Q: What surface does this nanobody cover on 6-carboxy-5,6,7,8-tetrahydropterin synthase from Lactobacillus? These are the sequences, each numbered sequentially rather than by an antibody scheme.

Target: MEKGRGSYKIISFLNAFTTFRMGNHIGSRNANTFEITCYIQTTKNFVTFSELEDAVNNVVRSLTDKDLNMLPKFANKDFSVEILTEYLAVMINNELFVNGNRLVKIEVAQSPTKIFCLDFE

Starting nanobody: QVQLQESGGGLVQAGGSLRLSCAASGSFFSSDPTGWYRQAPGKEREFVAAILSDFDPKYADSVKGRFTISRDNAKNTVYLQMNSLKPEDTAVYYCAVDLLFLSGRIYWGQGTQVTVSS

Modelled complex:
């Protein structure tokens, strides 16, 4: 388990909707493209980029074209990139764990200049 | 820190059963990926089974239908029930937990030897 600190970087794009809410009123539905950047380490001697891409994209595809405000994590709350990032981190790390990999950092960009980052090191 | 202690390994004849336990310090199992890996001599460590935060348990194809993973949150313990054991299951079995939001590390137990004789 004592390996160097190299990381693999995987970038994916999530096209999904968010819906503004004010109390019980449902406002406008917005289309978004989020850039998801994952930094991944392995516990194995060998890993392929394809394996890592599959883990990330299985999660991204499961959310594509959906309204993110319908996720249980967002119940009764306004959309928050912070909550989306935490959700993606959990879901992607679940996919990574079963193959001996782990997420060390994730970045979710609402736009090229507005990025939320979680660092797990 | 978290510490993991495996138990329940040993020598068993083919067709037999063993139950592995992994006790953890602290209350980290309910939402964190927790599972079992194994490593046979000369081979890379391979995935066996896991309990994931929002999904049904996952199993490697080689153990599906024979192994069952379960969790007792009150005891902070994860179990691996191994039935219909084969010589190919011979390995050191490691418990692992991924504490993503707490420490950002995968924690491993010391391992427990399982030997299946023919």
């Amino acid at each position: 388990m004592e390996k160097g600190r190299g990381s693999y970087k995987i970038i994916s794009f999530l096209n999904a909707f968010t819906t503004f809410r004010m109390g019980n009123h449902i406002g406008s539905r917005n289309a978004n493209t989020f850039e998801i950047t994952c930094y991944i380490q392995t516990t194995k001697n060998f890993v392929t980029f394809s394996e890592l891409e599959d883990a990330v994209n299985n999660v991204v595809r499961s959310l594509t074209d959906k309204d993110l405000n319908m996720l249980p994590k967002f119940a009764n709350k306004d959309f928050s990139v912070e909550i989306l990032t935490e959700y993606l981190a959990v879901m992607i790390n679940n996919e990574l764990f079963v193959n001996g990999n782990r997420l060390v950092k994730i970045e979710v960009a609402q736009s090229p200049t507005k990025i939320f980052c979680l660092d797990f090191e | 820190q978290v510490q993991l202690q495996e138990s329940g390994g040993g020598l068993v004849q083919a067709g037999g059963s063993l139950r592995l336990s992994c006790a953890a310090s602290g209350s980290f199992f309910s939402s964190d990926p927790t599972g079992w890996y194994r490593q046979a001599p000369g081979k890379e460590r391979e995935f066996v089974a896991a309990i994931l935060s929002d999904f049904d348990p996952k199993y490697a194809d080689s153990v599906k239908g024979r192994f069952t993973i379960s969790r007792d949150n009150a005891k902070n313990t994860v179990y691996l029930q191994m039935n219909s054991l084969k010589p190919e299951d011979t390995a050191v079995y490691y418990c692992a937990v991924d504490l993503l939001f707490l420490s950002g590390r995968i924690y491993w137990g010391q391992g427990t030897q399982v030997t299946v004789s023919s």

A: It covers one face of a target helix, from Glu86 to Val98, plus nearby strand and loop residues such as Arg102 and Phe120. Every structure and binding outcome here is a prediction, with nothing measured. Each candidate carries substitutions in the nanobody and is compared with the reference, the best design so far.

Q: How does Pro33His with Leu52Asn fare?

A: It ranks worse than the starting design. Binder Pro33 in CDR1 rests on target Phe97, and Leu52 in CDR2 lies against target Asn94 and Val98. The candidate has no reliable pose, but polar replacements may cover this largely hydrophobic patch poorly.

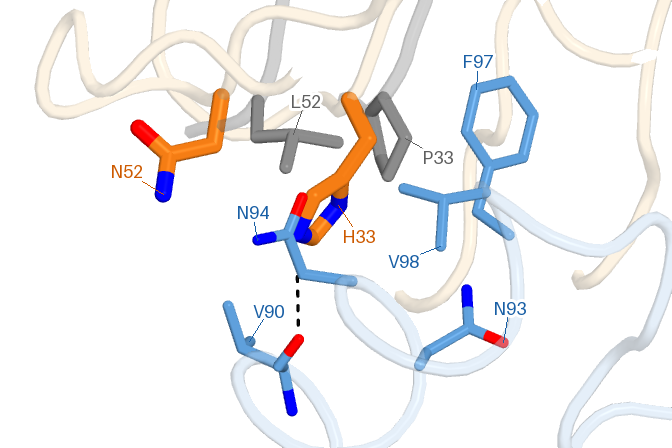
Pro33His and Leu52Asn near target Asn94, Phe97 and Val98, with old side chains gray, new ones orange and target residues blue. These views use one predicted model apiece and draw its polar contacts as dashes; the text goes by what most predictions agree on, which may be fewer bonds.

Q: What about Pro33Leu, Leu52Met and Phe101Ala?

A: Predicted affinity decreases, and the binder's placement is uncertain. Alanine in CDR3 removes the ring that meets target Glu86, Val90 and Phe120, a plausible cost, though the other substitutions may contribute.

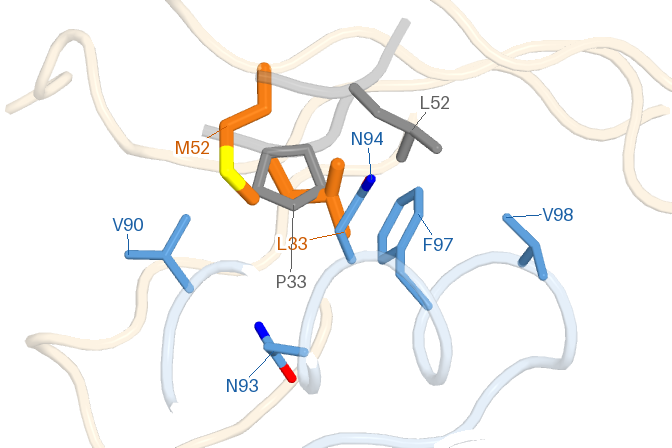
Pro33Leu and Leu52Met beside target Asn94, Phe97 and Val98.

Q: And Pro33Asn, Leu52Met and Ile106Met?

A: This candidate underperforms in silico, again without a dependable pose. Binder Ile106 in CDR3 originally leans on target Arg102. Both methionines are hydrophobic, so shape may matter as well as greasiness.

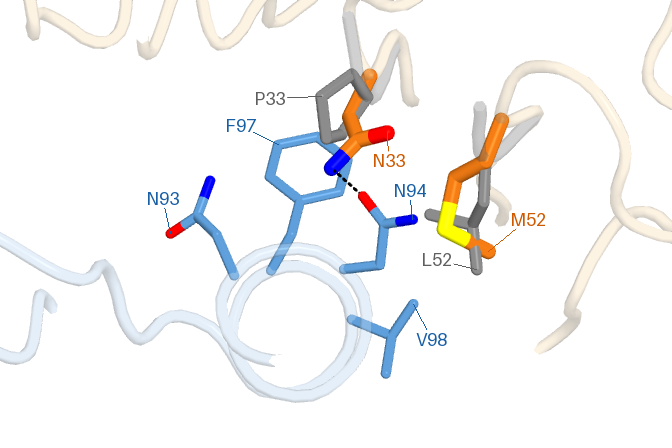
Pro33Asn and Leu52Met near target Asn93, Asn94, Phe97 and Val98.

Q: What do Pro33Ser, Leu52Asp and Asp98Phe do?

A: They are expected to reduce affinity. Phenylalanine cannot keep the hydrogen bond from binder Asp98 to target Asn93, and aspartate brings a charge toward target Val98. With no trustworthy pose, both explanations are inferences.

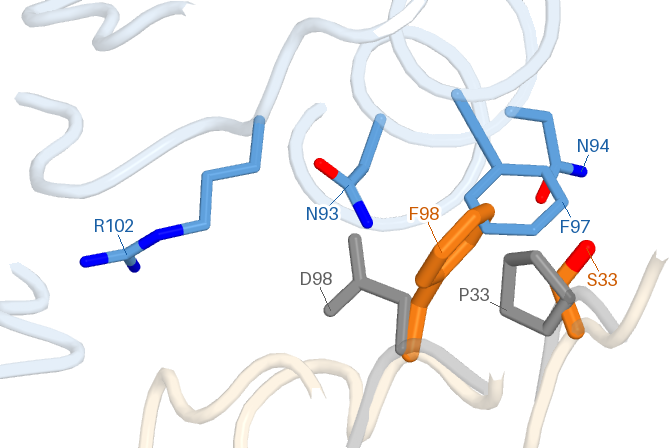
Asp98Phe and Pro33Ser, overlaid on the earlier pose, near target Asn93 and Phe97.

Q: How does Pro33Leu with Phe55His compare?

A: It ranks about the same, so the reference stays. Binder Leu33 keeps target Phe97 and reaches Asn94, while His55 in CDR2 touches target Met91 as phenylalanine did. Binder Lys58 gains a salt bridge to target Glu95, but the extra contacts bring no net benefit.

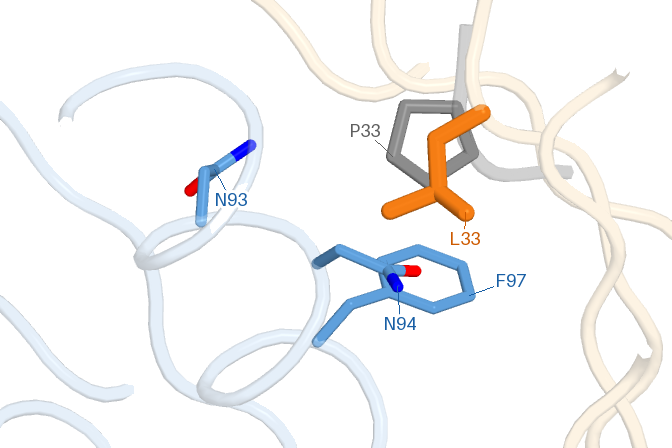
Pro33Leu beside target Asn93, Asn94 and Phe97.

Q: What happens with Leu100Tyr and Ile106Asn?

A: The pair ranks worse, with no settled pose. Binder Leu100 in CDR3 nestles among target Ala89, Asn93 and Phe120, where tyrosine may be too bulky. Asparagine also offers less nonpolar surface to target Arg102.

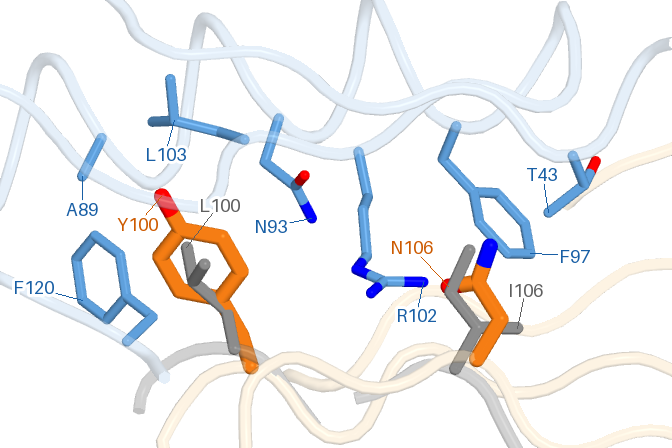
Leu100Tyr and Ile106Asn near target Ala89, Asn93, Arg102 and Phe120.

Q: And Thr34Tyr, Leu52Asp and Ile106Leu?

A: Predicted affinity drops. Binder Thr34 only grazes target Phe97, so replacing Leu52 and Ile106 puts more existing contact at risk. The pose is too uncertain to assign blame.

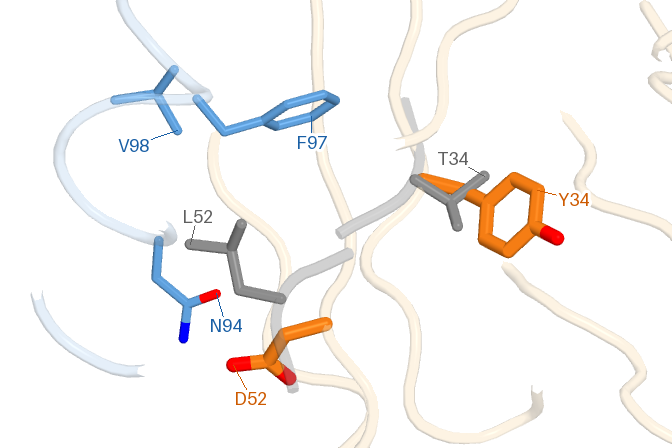
Leu52Asp and Thr34Tyr, overlaid on the earlier pose, near target Asn94, Phe97 and Val98.

Q: What comes of Lys58Arg with Phe101Trp?

A: This candidate outperforms the reference in silico and replaces it. Binder Lys58 in CDR2 merely brushes target Val98, whereas arginine lies against it and forms a salt bridge with Glu95. The larger ring of binder Trp101 keeps target Glu86, Val90 and Phe120 and extends to Leu118. Either substitution could supply the gain.

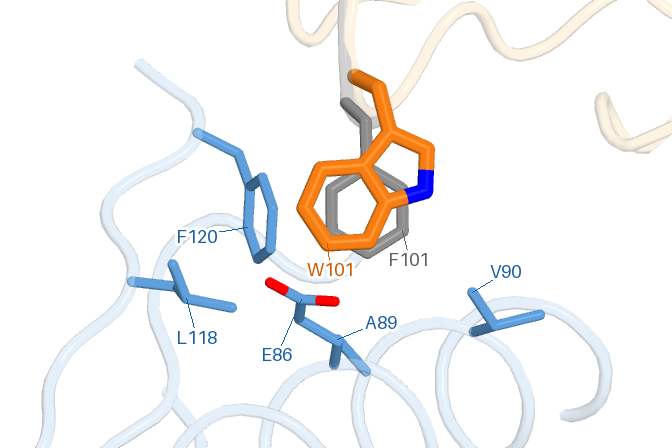
Phe101Trp among target Glu86, Val90, Leu118 and Phe120.

Q: What about Pro33Asn and Asp98Gln?

A: Predicted affinity increases, and both carry forward. Binder Asn33 adds a hydrogen bond to target Asn94, and the longer Gln98 keeps its bond to target Asn93 while fitting more closely against it. Both still touch target Phe97. Binder Ser103 gains a backbone bond with target Glu121, though some hydrophobic contacts elsewhere disappear. Amides can donate and accept hydrogen bonds, which probably suits the target's asparagines.

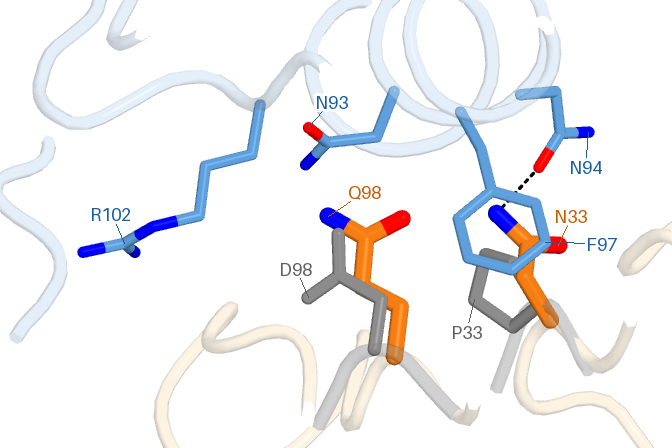
Asp98Gln and Pro33Asn beside target Asn93, Asn94 and Phe97.

Q: How do Phe29Leu, Ser53Leu and Gly104Ser fare?

A: They rank worse. Binder Leu53 reaches target Val90 and bonds to Asn94 through its backbone. Ser104 keeps a bond to target Arg102 and adds the Leu103 backbone and Phe120. However, binder framework residues Tyr37 and Glu44 lose bonds to the backbones of target Gly100 and Asn45. Position 29 has no lasting target contact either way, and the contacts leave the decline unclear.

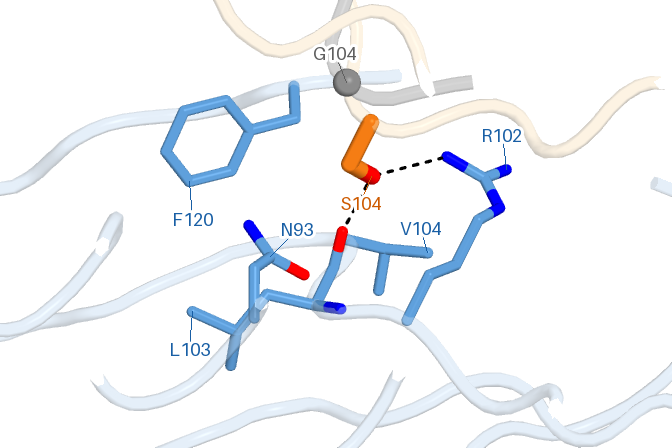
Gly104Ser near target Arg102, Leu103 and Phe120.

Q: And Gly35Leu, Leu52Ile and Ile106Asp?

A: Predicted affinity falls sharply, and no reliable pose emerges. All three binder positions border target Phe97, though Gly35 only just. Added bulk, altered branching or a new charge could each upset the fit around that ring.

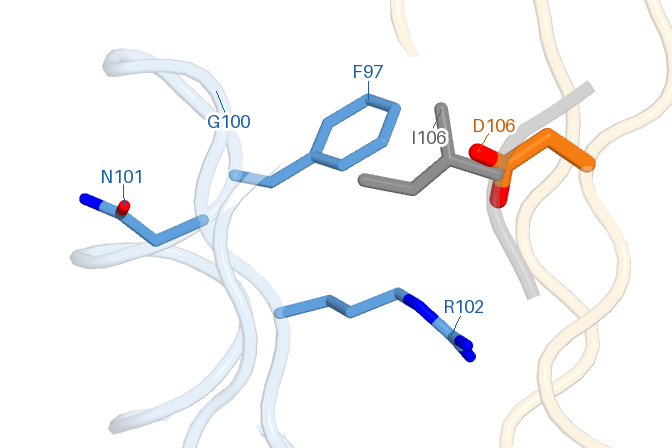
Ile106Asp near target Phe97, Gly100 and Arg102.

Q: What do Ser53Leu, Phe55Val and Gly104Ser give?

A: They are expected to enhance affinity, making this the reference. Binder Val55 touches target Met91, which Phe55 had drifted from, and Leu53 covers target Val90. Ser104 bonds with target Arg102 and the backbones of Leu103 and Phe120. The same framework bonds are lost as when Leu53 and Ser104 accompanied Phe29Leu, so the difference presumably lies in keeping Phe29, adding Val55, or both.

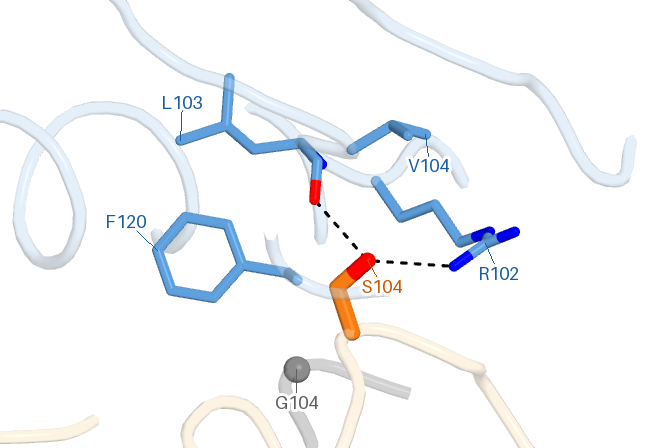
Gly104Ser beside target Arg102, Leu103, Val104 and Phe120.

Q: What about Leu52Pro, Leu100Phe and Ser104Arg?

A: The candidate ranks far worse and cannot be placed with confidence. Proline may distort CDR2, phenylalanine may crowd the leucine's niche by target Val90 and Phe120, and arginine brings a like charge toward target Arg102.

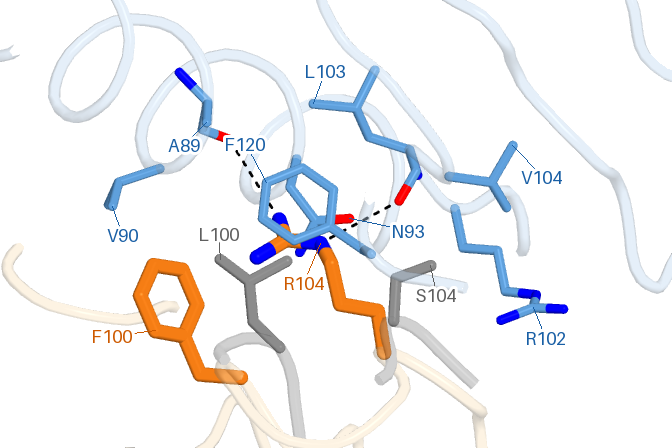
Ser104Arg and Leu100Phe near target Val90, Asn93, Arg102 and Phe120.

Q: How does Ser104Glu with Ile106Pro compare?

A: It underperforms badly in silico. Binder Glu104 loses serine's hydrogen bonds, and Pro106 loses isoleucine's contacts with target Thr43 and Phe97. Both only skim target Arg102, so the opposite charge yields no salt bridge.

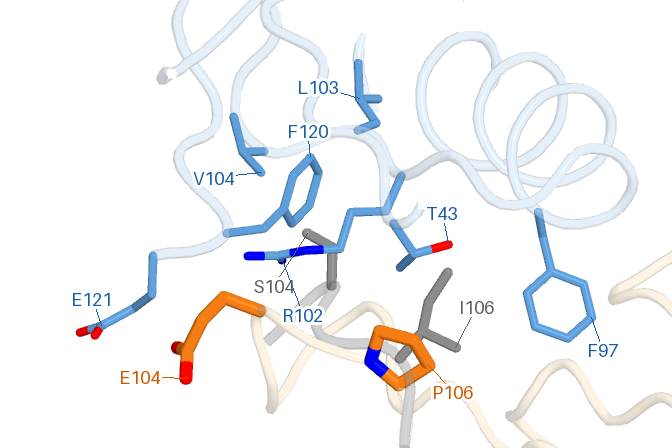
Ser104Glu and Ile106Pro near target Thr43, Phe97 and Arg102.

Q: And Ala96Leu with Ile106Glu?

A: Predicted affinity is essentially unchanged, and neither is kept. Binder Leu96 touches target Phe97 as alanine does, and Glu106 keeps Phe97 but loses Thr43 and Arg102. New bonds from binder Tyr37 to the target backbone at Val98, Asn99 and Gly100 may compensate.

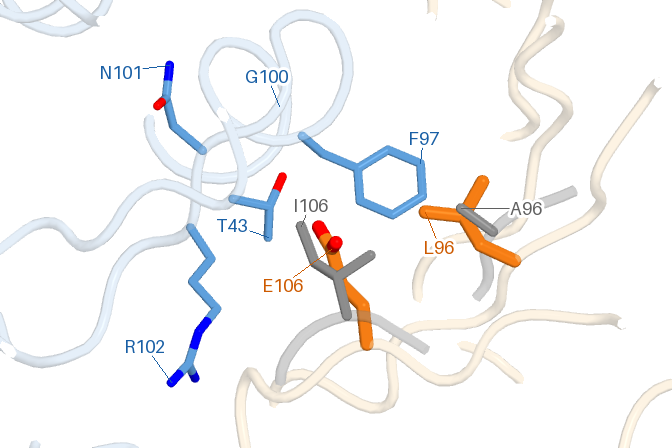
Ile106Glu and Ala96Leu near target Thr43, Phe97 and Arg102.

Q: What about Asp54Asn with Ala96Leu?

A: It ranks level with the reference, which stays. Binder Asn54 has less contact with target Val90 than aspartate does, while Leu96 retains target Phe97 and Tyr37 again gains bonds to the target backbone. Position 96 appears to tolerate leucine without clear benefit.

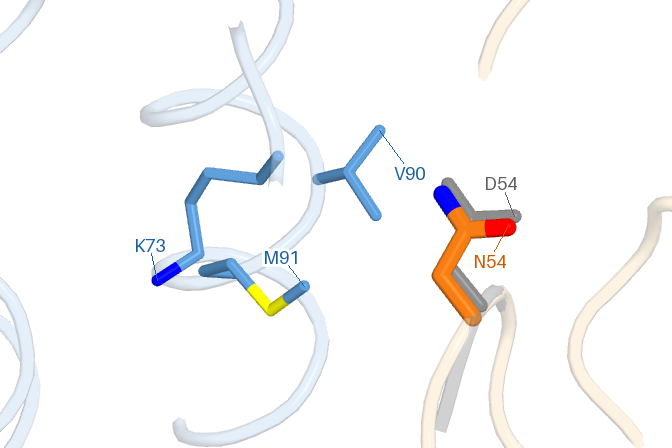
Asp54Asn near target Lys73, Val90 and Met91.

Q: What follows from Arg58Tyr, Ser104Gln and Arg105Tyr?

A: A large reduction in affinity is expected. Binder Tyr58 keeps target Val98 but cannot form the Glu95 salt bridge. Gln104 retains target Leu103 and Phe120 but loses Arg102, and position 105 stays peripheral. Binder Leu100 also leaves its niche, suggesting a wider disturbance of CDR3.

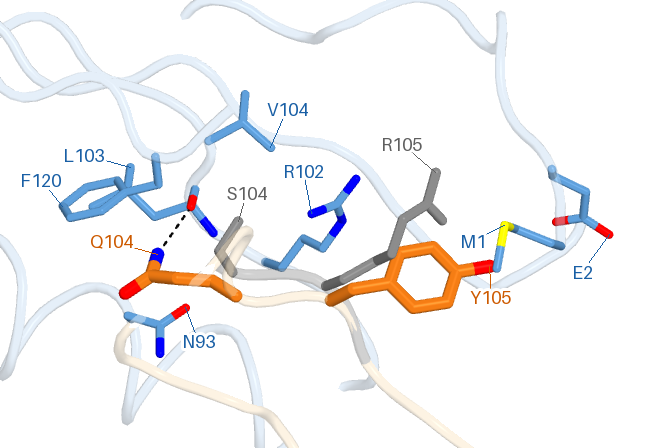
Ser104Gln and Arg105Tyr near target Met1, Arg102, Leu103 and Phe120.

Q: And Asn33Val, Ala50Leu and Ser104Ile?

A: This ranks much worse, with no dependable pose. Valine and isoleucine lack the side-chain polarity used to bond with target Asn94 and Arg102, and binder Leu50 may crowd target Phe97, which alanine just grazes.

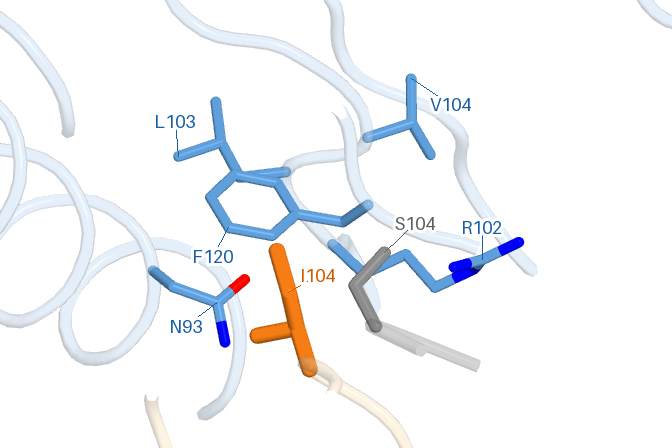
Ser104Ile near target Arg102, Leu103 and Phe120.

Q: How do Pro57Asp, Leu99Ser and Leu102Ser fare?

A: They rank better and are kept. Binder positions 57 and 99 make no steady contact, and 102 only brushes target Phe120 before and after, so contacts do not explain the gain. Replacing exposed leucines or changing loop flexibility might help.

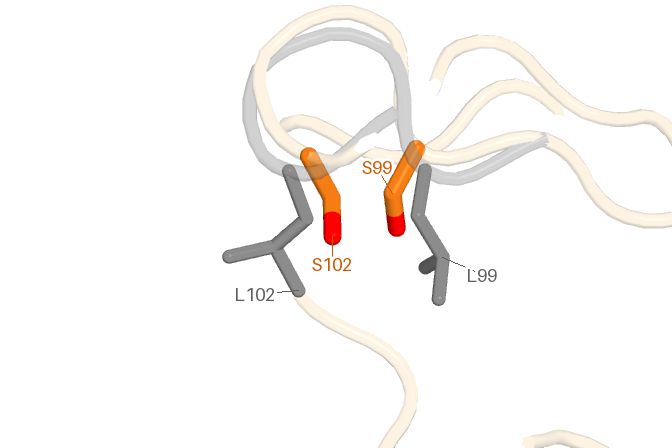
Leu102Ser and Leu99Ser, with no target residue close enough to be drawn.

Q: Which design is best overall?

A: That last candidate, which has a confidently modelled interface and ranks far better than the start: QVQLQESGGGLVQAGGSLRLSCAASGSFFSSDNTGWYRQAPGKEREFVAAILLDVDDRYADSVKGRFTISRDNAKNTVYLQMNSLKPEDTAVYYCAVQSLWSSSRIYWGQGTQVTVSS

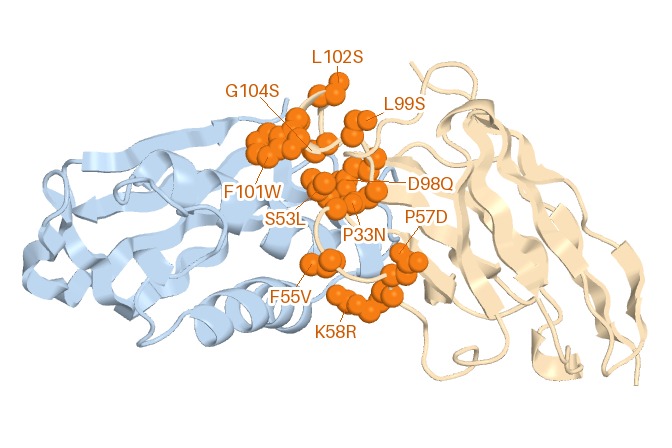
The final complex, with the target pale blue, the binder pale orange and side chains that differ from the start as orange spheres.

Q: What does this target want from a binder?

A: The predictions favor hydrophobic cover along the helix. Target Phe97 and Val98 are enclosed by binder Phe47, Leu52, Ala96 and Ile106, while Leu53 and Val55 meet target Val90 and Met91. Binder Leu100 and the large aromatic Trp101 span the space between that helix and target Phe120.

Around this core, they favor matched polar groups: amides at binder 33 and 98 for target Asn94 and Asn93, arginine at 58 for target Glu95, and a small serine at 104 for target Arg102 and the adjacent backbone. Binder positions 57, 99 and 102 accept polar residues.

They disfavor replacing binder Leu52, putting aromatics at 100 or enlarging Ser104, and most replacements of Ile106 also appear in candidates that rank worse. Because the substitutions come in groups, these preferences are inferences from patterns rather than isolated effects.